Design review of an antibody Fv against a YdcH family protein

The target was a small YdcH family protein from Halopseudomonas. Its site was a helical surface rich in acidic side chains, interspersed with arginines and leucines.

Target sequence: MSAPHDICQDLNMTGEEMHERRKNDSELDELMTEYGDLDRRIVDAEKPTSAFISDEEMTAMKSQRLELKDRIMQRVESSQAGG

Starting Fv: VH: EVQLQQSGAELVKPGASVKLSCTASGFIYPGPLSHWVKQRPEQGLEWIGRINIQNGDTKYDPKFQGKATITADTSSNTAYLQLSSLTSEDTAVYYCARPYPFAYWGQGTTLTVSS VL: DIVLTQSQKFMSTSVGDRVSVTCKASQNIGRDLAWYQQKPGQSPKALIYSASNRYSGVPDRFTGSGSGTDFTLTISNVQSEDLAEYFCQQDEQSPKTFGGGTKLEIK

Predicted complex (target, then binder):
Amino acid sequence: MSAPHDICQDLNMTGEEMHERRKNDSELDELMTEYGDLDRRIVDAEKPTSAFISDEEMTAMKSQRLELKDRIMQRVESSQAGG
Amino acid sequence: EVQLQQSGAELVKPGASVKLSCTASGFIYPGPLSHWVKQRPEQGLEWIGRINIQNGDTKYDPKFQGKATITADTSSNTAYLQLSSLTSEDTAVYYCARPYPFAYWGQGTTLTVSS
Amino acid sequence: DIVLTQSQKFMSTSVGDRVSVTCKASQNIGRDLAWYQQKPGQSPKALIYSASNRYSGVPDRFTGSGSGTDFTLTISNVQSEDLAEYFCQQDEQSPKTFGGGTKLEIK
């Protein structure tokens, strides 16, 4: 069902631009790391051989991924020089 | 299911060092950020720091700089917390936790520093 | 450091009641607050993230609310198994910090 999400595409920025922002904003870096990990878990949990996650847990993980994305977007939009 | 298994209780003398471990199982990918938290009855929960298990990058609460060293072994999905120059203030239960923000917690490791 | 204050150290209630645990942040942290439950002799368990979102498996009688500096965990229809200490935790910035905890007793 789901493919890995490209959050940089949703933010209309390049991967290189995101990389530079993460280097200058450790909290953004943490959010991006958490987002990527959760996204990988969702993708892997949807494979036929990984049915150890209940439907309720899968729905919750997808909701959590959306919340992380919203936090990332807010942080990128409010980012500051040197920050 | 995700499980965080921590190493057993430790009884150590002041001035020594100790290395605690936390092994994750049930993850499909190598681990994300692995956090360490200290708990004492009167001091509550204190975040020590975290490591990115894949690349070794760390961040610490300044209060634990010089006291704590967090390392990881990516191949075994294990994070380590080393505490040095132990004093009675280091007597606590230590937890590992995984995001988001701390969705998964280990069972805790009791460290007792006693002369 | 962002200080989280849980002004009530102890609370007592009865099965079936509604109780509210408060947490106040020393500065605006948006929605970046989580709640944990720790039963005697156990490790913390995650209840709420991002102020109001329940983790999978958490009963809907646990409700988080608030934003900015003032946050509340409400437990409706309290059950005997809710005997625990409840901690808030901010995820807005490092170092990540916790509230001092609120011990809930069930009579």

All structures and binding effects were predicted by computation, and none was measured. Numbering is sequential along each chain. Binder residues are marked VH or VL, and unmarked residues are the target's. Each round began from the parent sequence, the best design up to that point.

Round 1. VL Y55H, in CDR-L2, was predicted to destabilize the complex. The tyrosine had only grazed target Q64, yet the histidine variant could not be placed reliably on the target. So faint a contact did not explain the loss, and tyrosine stayed.

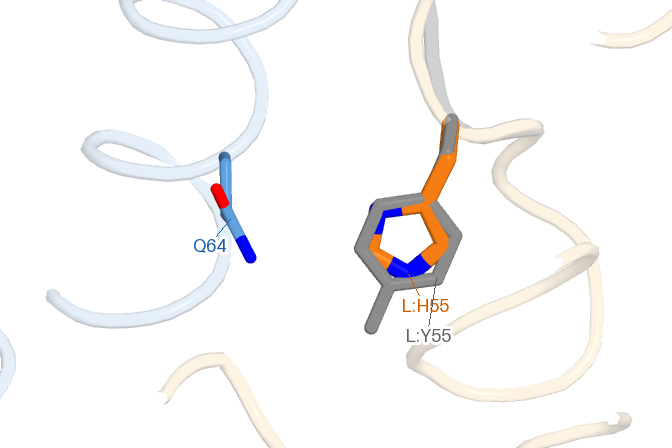
VL Y55H overlaid on the parent pose near target Q64, with the old side chain gray, the new one orange and target residues blue. Only one of the repeated predictions is pictured each time, with dashes for its possible hydrogen bonds; the text counts only contacts that most of the models share.

Round 2. VL Q93N, in CDR-L3, was predicted to stabilize the complex and was kept. Glutamine had rested against target E27, whereas the shorter amide hydrogen-bonded to R75, perhaps a better-placed partner. VL S50 also gained a hydrogen bond to E67, while VH K59 lost its salt bridge with E30.

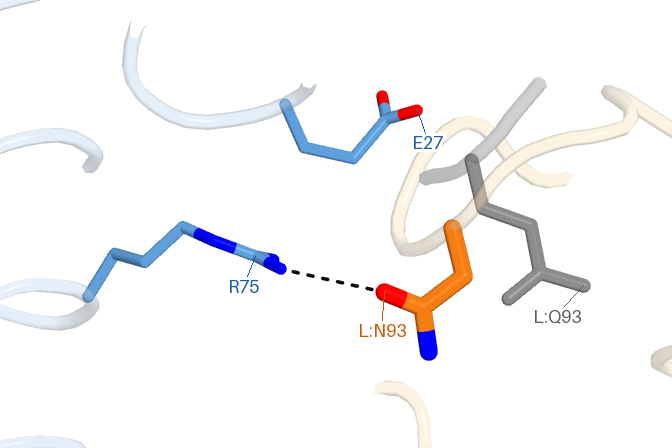
VL Q93N with target E27 and R75.

Round 3. Together, VH F27E, Y29N, R50F and Y100R had a strongly negative predicted effect, leaving no dependable binding mode. VH R50 had formed a salt bridge with target E30, which phenylalanine cannot do. VH Y100 had packed against Q64 and L68 and hydrogen-bonded to R71. These losses were plausible causes, but no replacement was isolated.

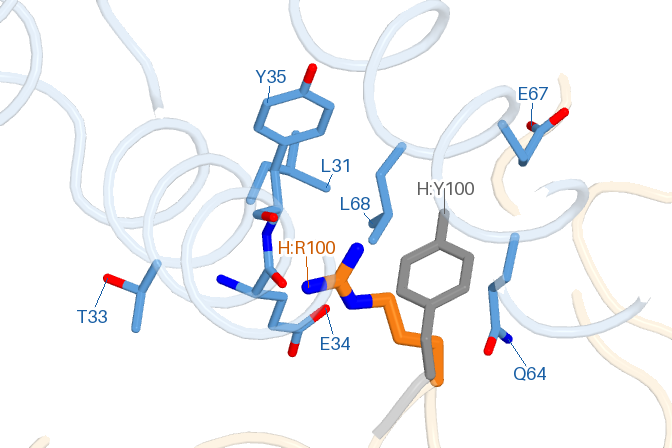
VH Y100R overlaid on the parent pose, among target residues including E34, Q64 and L68.

Round 4. VH G31A, in CDR-H1, was predicted to destabilize the complex greatly. Glycine had brushed target D37, and with alanine the pose became uncertain. The loop may have needed glycine's backbone freedom or lacked room for a methyl group.

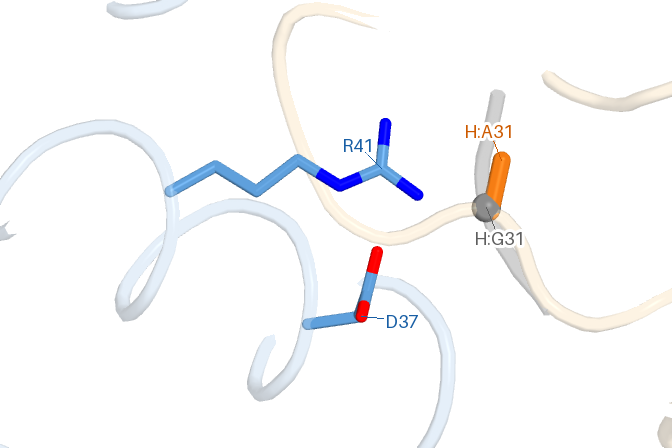
VH G31A overlaid on the parent pose, with target D37 and R41.

Round 5. For VH P32S, in the same loop, the predicted effect was strongly negative. Proline had lain against target D37, and the serine variant found no reliable placement. In this version of the loop, the rigid ring may have maintained the binding shape.

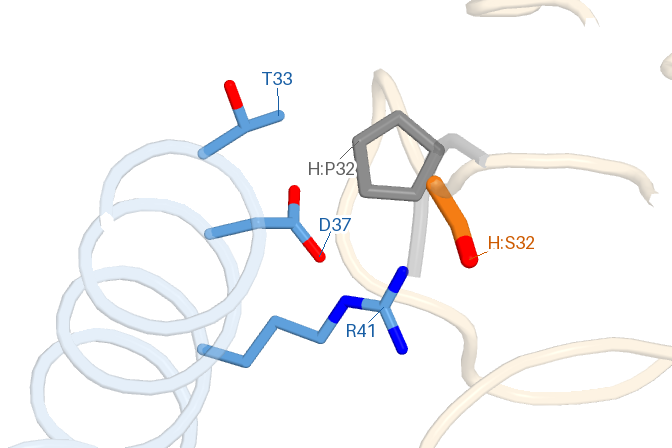
VH P32S overlaid on the parent pose, with target T33, D37 and R41.

Round 6. VH F27L had a large negative predicted effect. This CDR-H1 phenylalanine had met target R41 in the starting design but held no consistent contact in the parent sequence. Contacts therefore did not explain why the pose became unreliable; the ring may have supported the loop itself.

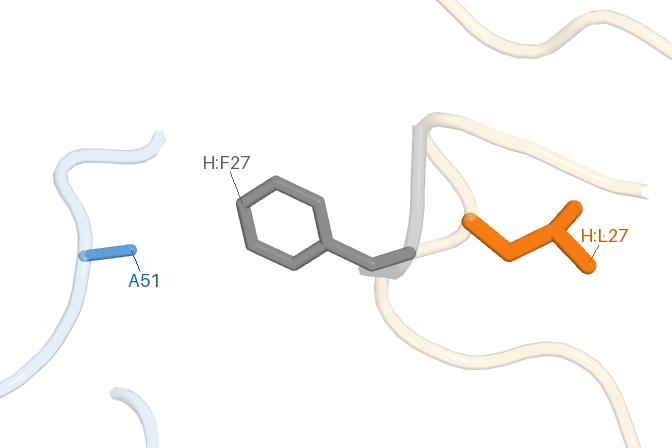
VH F27L overlaid on the parent pose, with target A51.

Round 7. VH P99H, in CDR-H3, was predicted to destabilize the complex severely. Proline had packed against target E34, and no convincing pose emerged with histidine. A larger side chain on a freer backbone could have displaced neighboring VH Y100.

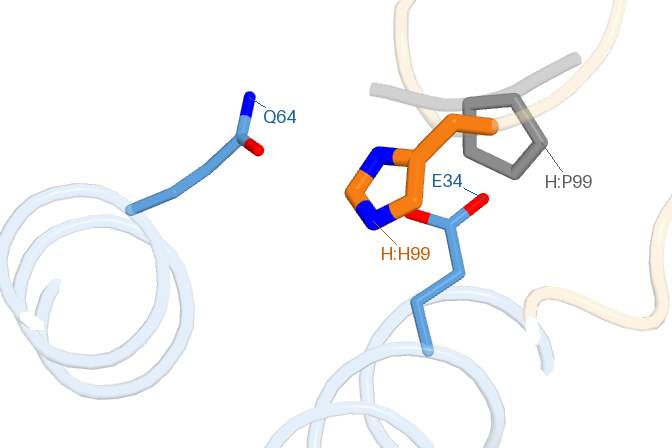
VH P99H overlaid on the parent pose, with target E34 and Q64.

Round 8. The framework replacement VL Y49D had a strongly negative predicted effect. Tyrosine had leaned on target E67, and the variant's placement was uncertain. Aspartate probably exchanged a broad packing surface for repulsion from that glutamate.

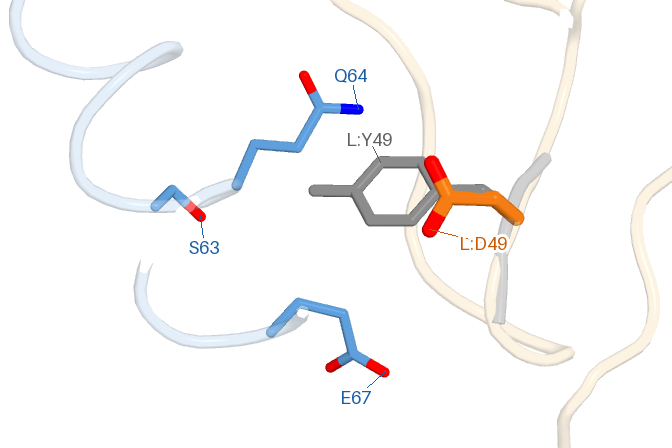
VL Y49D overlaid on the parent pose, with target S63, Q64 and E67.

Round 9. VH I28W, in CDR-H1, was predicted to destabilize the complex greatly. Isoleucine had scarcely reached target R41, and tryptophan left no trustworthy pose. With little contact to lose, the difficulty may have been accommodating the bulky indole.

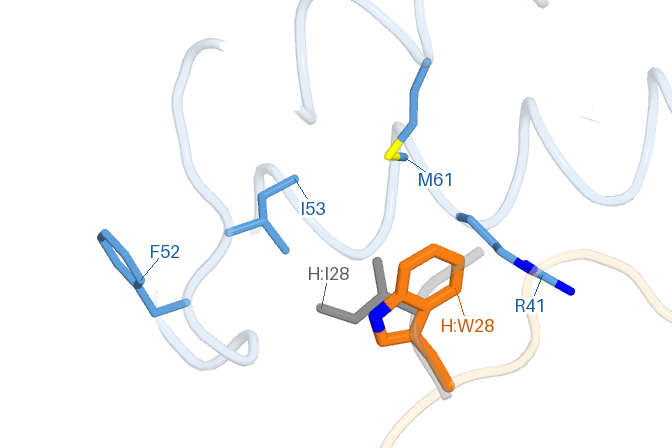
VH I28W overlaid on the parent pose, with target R41, F52, I53 and M61.

Round 10. For VL G30E, in CDR-L1, the predicted effect was positive, and the replacement entered the parent sequence. Glycine had offered no lasting contact, but glutamate packed against target Q74, suggesting that its reach was useful. VH P32 also gained packing against T33.

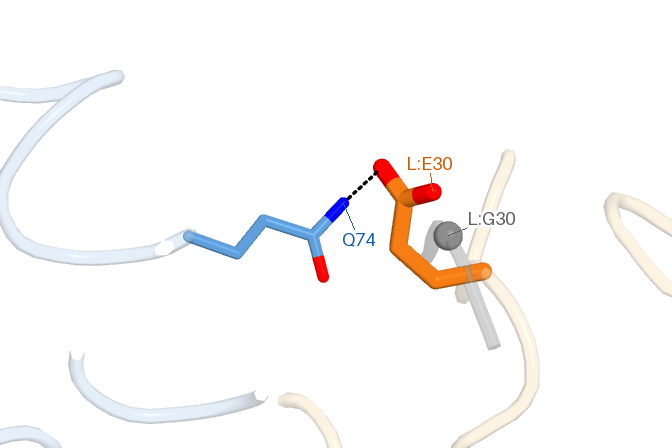
VL G30E with target Q74.

Round 11. VL D32N, in CDR-L1, left predicted stability about unchanged and was not adopted. A salt bridge with target R71 became a hydrogen bond while packing persisted, so the charge appeared dispensable. Elsewhere, VH F27 met R41 and VL N93 lost its bond to R75.

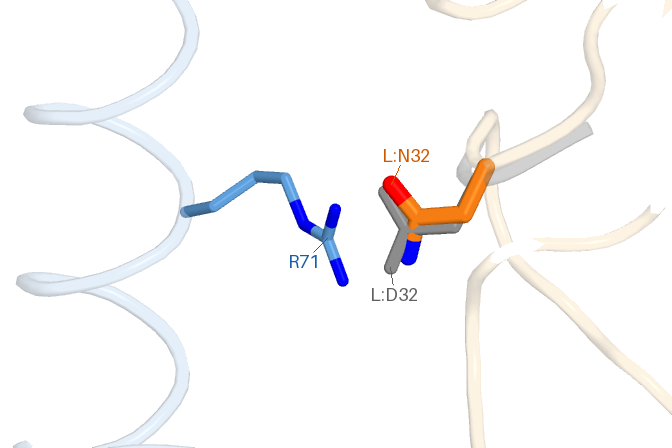
VL D32N with target R71.

Round 12. VH I28L, P30G and G31R, combined with VL N93S, were predicted to destabilize the complex severely. The VH G31 backbone had been hydrogen-bonded to target D37, and VL N93 to R75; the variant had no credible pose. Losing that glycine echoed round 4, although any of the replacements could have contributed.

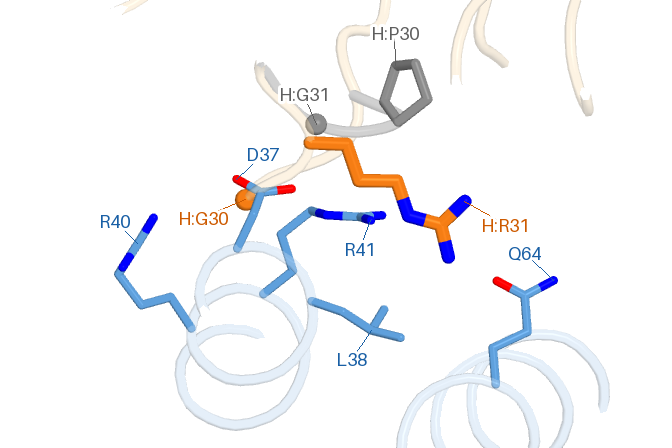
VH G31R and P30G overlaid on the parent pose, with target residues including D37 and R41.

Round 13. VL D91S, in CDR-L3, was predicted to stabilize the complex and was carried forward. Aspartate had held target R71 through a salt bridge and a backbone hydrogen bond, whereas serine merely skimmed E27. VH Y100 gained packing against L31, but VH K59 lost its salt bridge to E27, VL S94 its backbone bond to E27, and VL N93 its bond to R75. The contacts explained the gain poorly; less negative charge near an acidic surface may have helped.

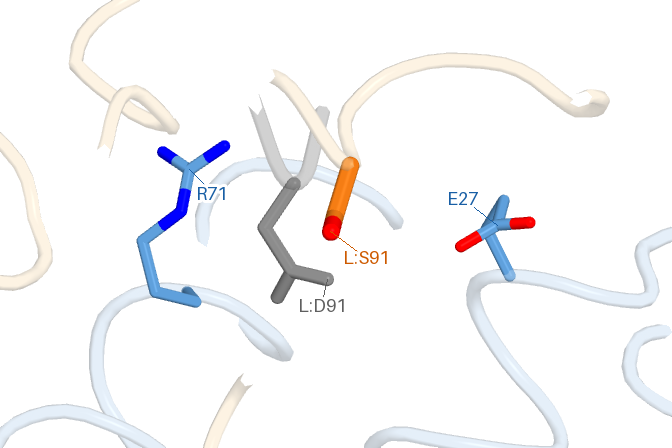
VL D91S with target E27 and R71.

Round 14. VH Y29R, P30A and P32S with VL D32N had a positive predicted effect, and all were kept. VH S32 replaced packing against target T33 and D37 with side-chain and backbone hydrogen bonds to D37. VH R29 gave up the tyrosine's packing against L38 and M61, VH A30 remained peripheral, and VL N32 again hydrogen-bonded to R71. VH K59 and VL S94 recovered their bonds to E27, while VL E92 switched from R75 to R71. Since VH P32S alone had been harmful, its surroundings probably mattered, and no single replacement could be credited.

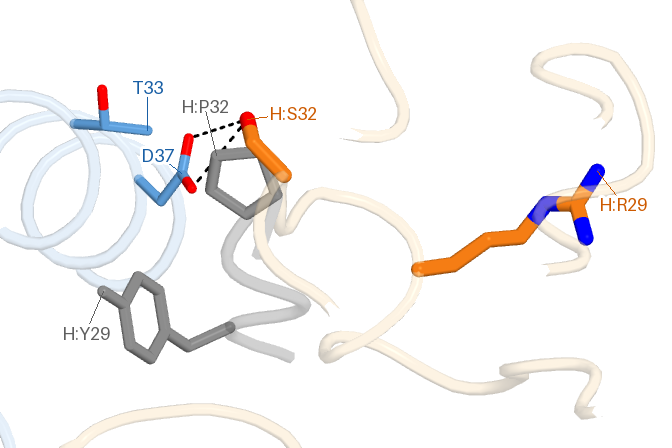
VH Y29R and P32S with target T33 and D37, the old binder overlaid on the new pose.

Round 15. The predicted effect of VH Y104W, in CDR-H3, was roughly neutral, so tyrosine remained. Either ring made only glancing contact with target R41, and the extra surface apparently went unused.

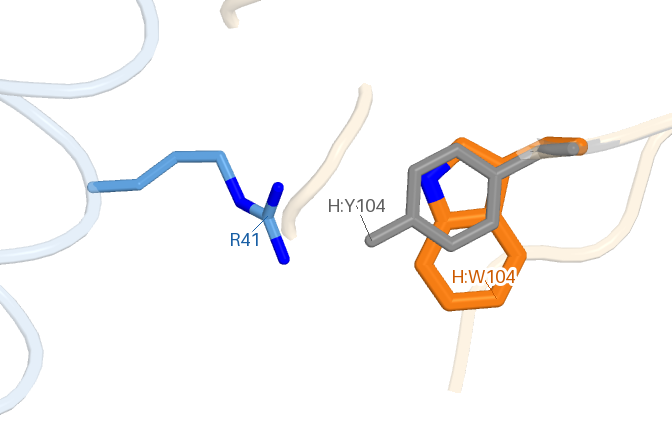
VH Y104W with target R41.

Round 16. VL S94E, in CDR-L3, was predicted to destabilize the complex greatly. Serine had hydrogen-bonded to target E27 through its backbone and hydroxyl. Glutamate instead sat near E27 and E30, which likely repelled it. VH K59 also lost its salt bridge with E27, and renewed bonds from VL E92 to R75 did not compensate.

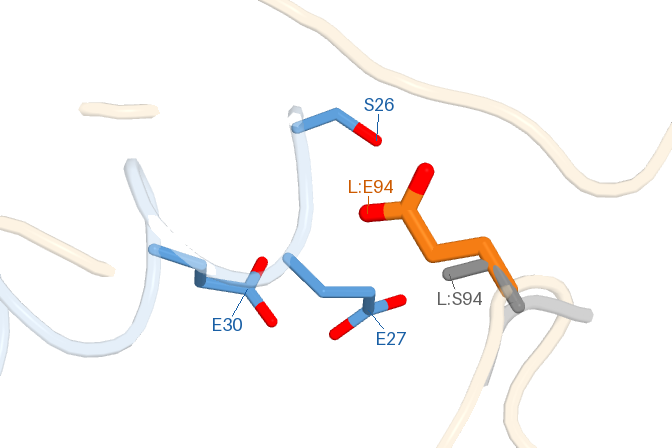
VL S94E with target S26, E27 and E30.

Round 17. For VH S32W, R50K and Y104I with VL Y55N, the predicted effect was strongly negative. VH W32 still hydrogen-bonded to target D37, though the backbone bond was gone, and VH K50 kept the salt bridge with E30. The other new side chains made no persistent contact. The Fv shifted, and VH K59 lost its bonds to S26 and E27. Tryptophan's bulk was a possible cause, but it was not tested alone.

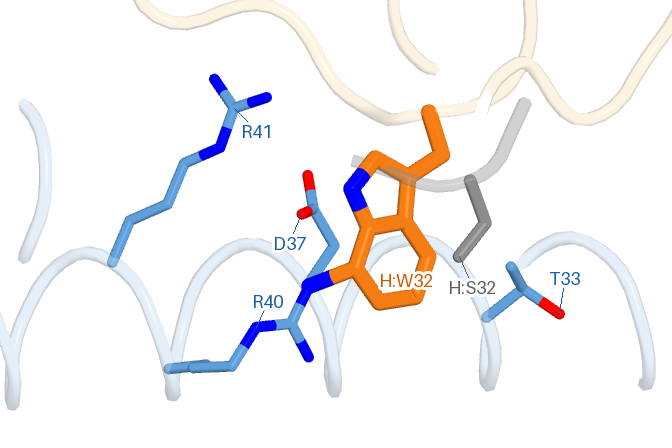
VH S32W with target T33, D37, R40 and R41.

The best design came from round 14 and carried VH Y29R, P30A and P32S with VL G30E, D32N, D91S and Q93N. Its complex was predicted to be far more stable than the starting one, and its interface was modelled with confidence.

Final Fv: VH: EVQLQQSGAELVKPGASVKLSCTASGFIRAGSLSHWVKQRPEQGLEWIGRINIQNGDTKYDPKFQGKATITADTSSNTAYLQLSSLTSEDTAVYYCARPYPFAYWGQGTTLTVSS VL: DIVLTQSQKFMSTSVGDRVSVTCKASQNIERNLAWYQQKPGQSPKALIYSASNRYSGVPDRFTGSGSGTDFTLTISNVQSEDLAEYFCQQSENSPKTFGGGTKLEIK

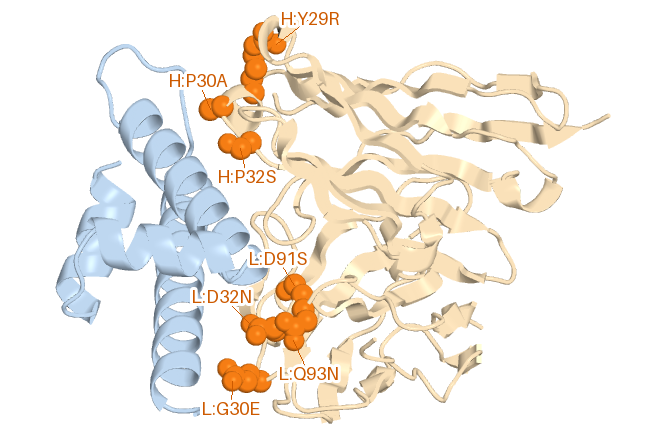
The final complex, with the target pale blue, the binder pale orange and side chains changed from the start as orange spheres.

Overall, the predictions favored positive charges and small hydrogen-bond donors facing the target's acids: VH R50, VH K59, VL K96 and VL S94 around E27 and E30, and VL R31 and VL N53 at E67. VH S32 suited D37, but was favored only alongside other replacements. Target R71 could be held without a salt bridge, by the VL N32 amide and the backbones of VL S91 and VL E92. Aromatic packing came from VH Y100 and VL Y49 around Q64, E67 and L68, and from VH F27 at R41, while nonpolar VH L33 and VH P99 covered E34.

The predictions disfavored acidic side chains at VL 49 and VL 94, tryptophan at VH 28, and the replacements tried for VH F27, VH G31, VH P99 and VL Y55. Several of these positions hardly touched the target, so sparse contact was a poor guide to what could safely change.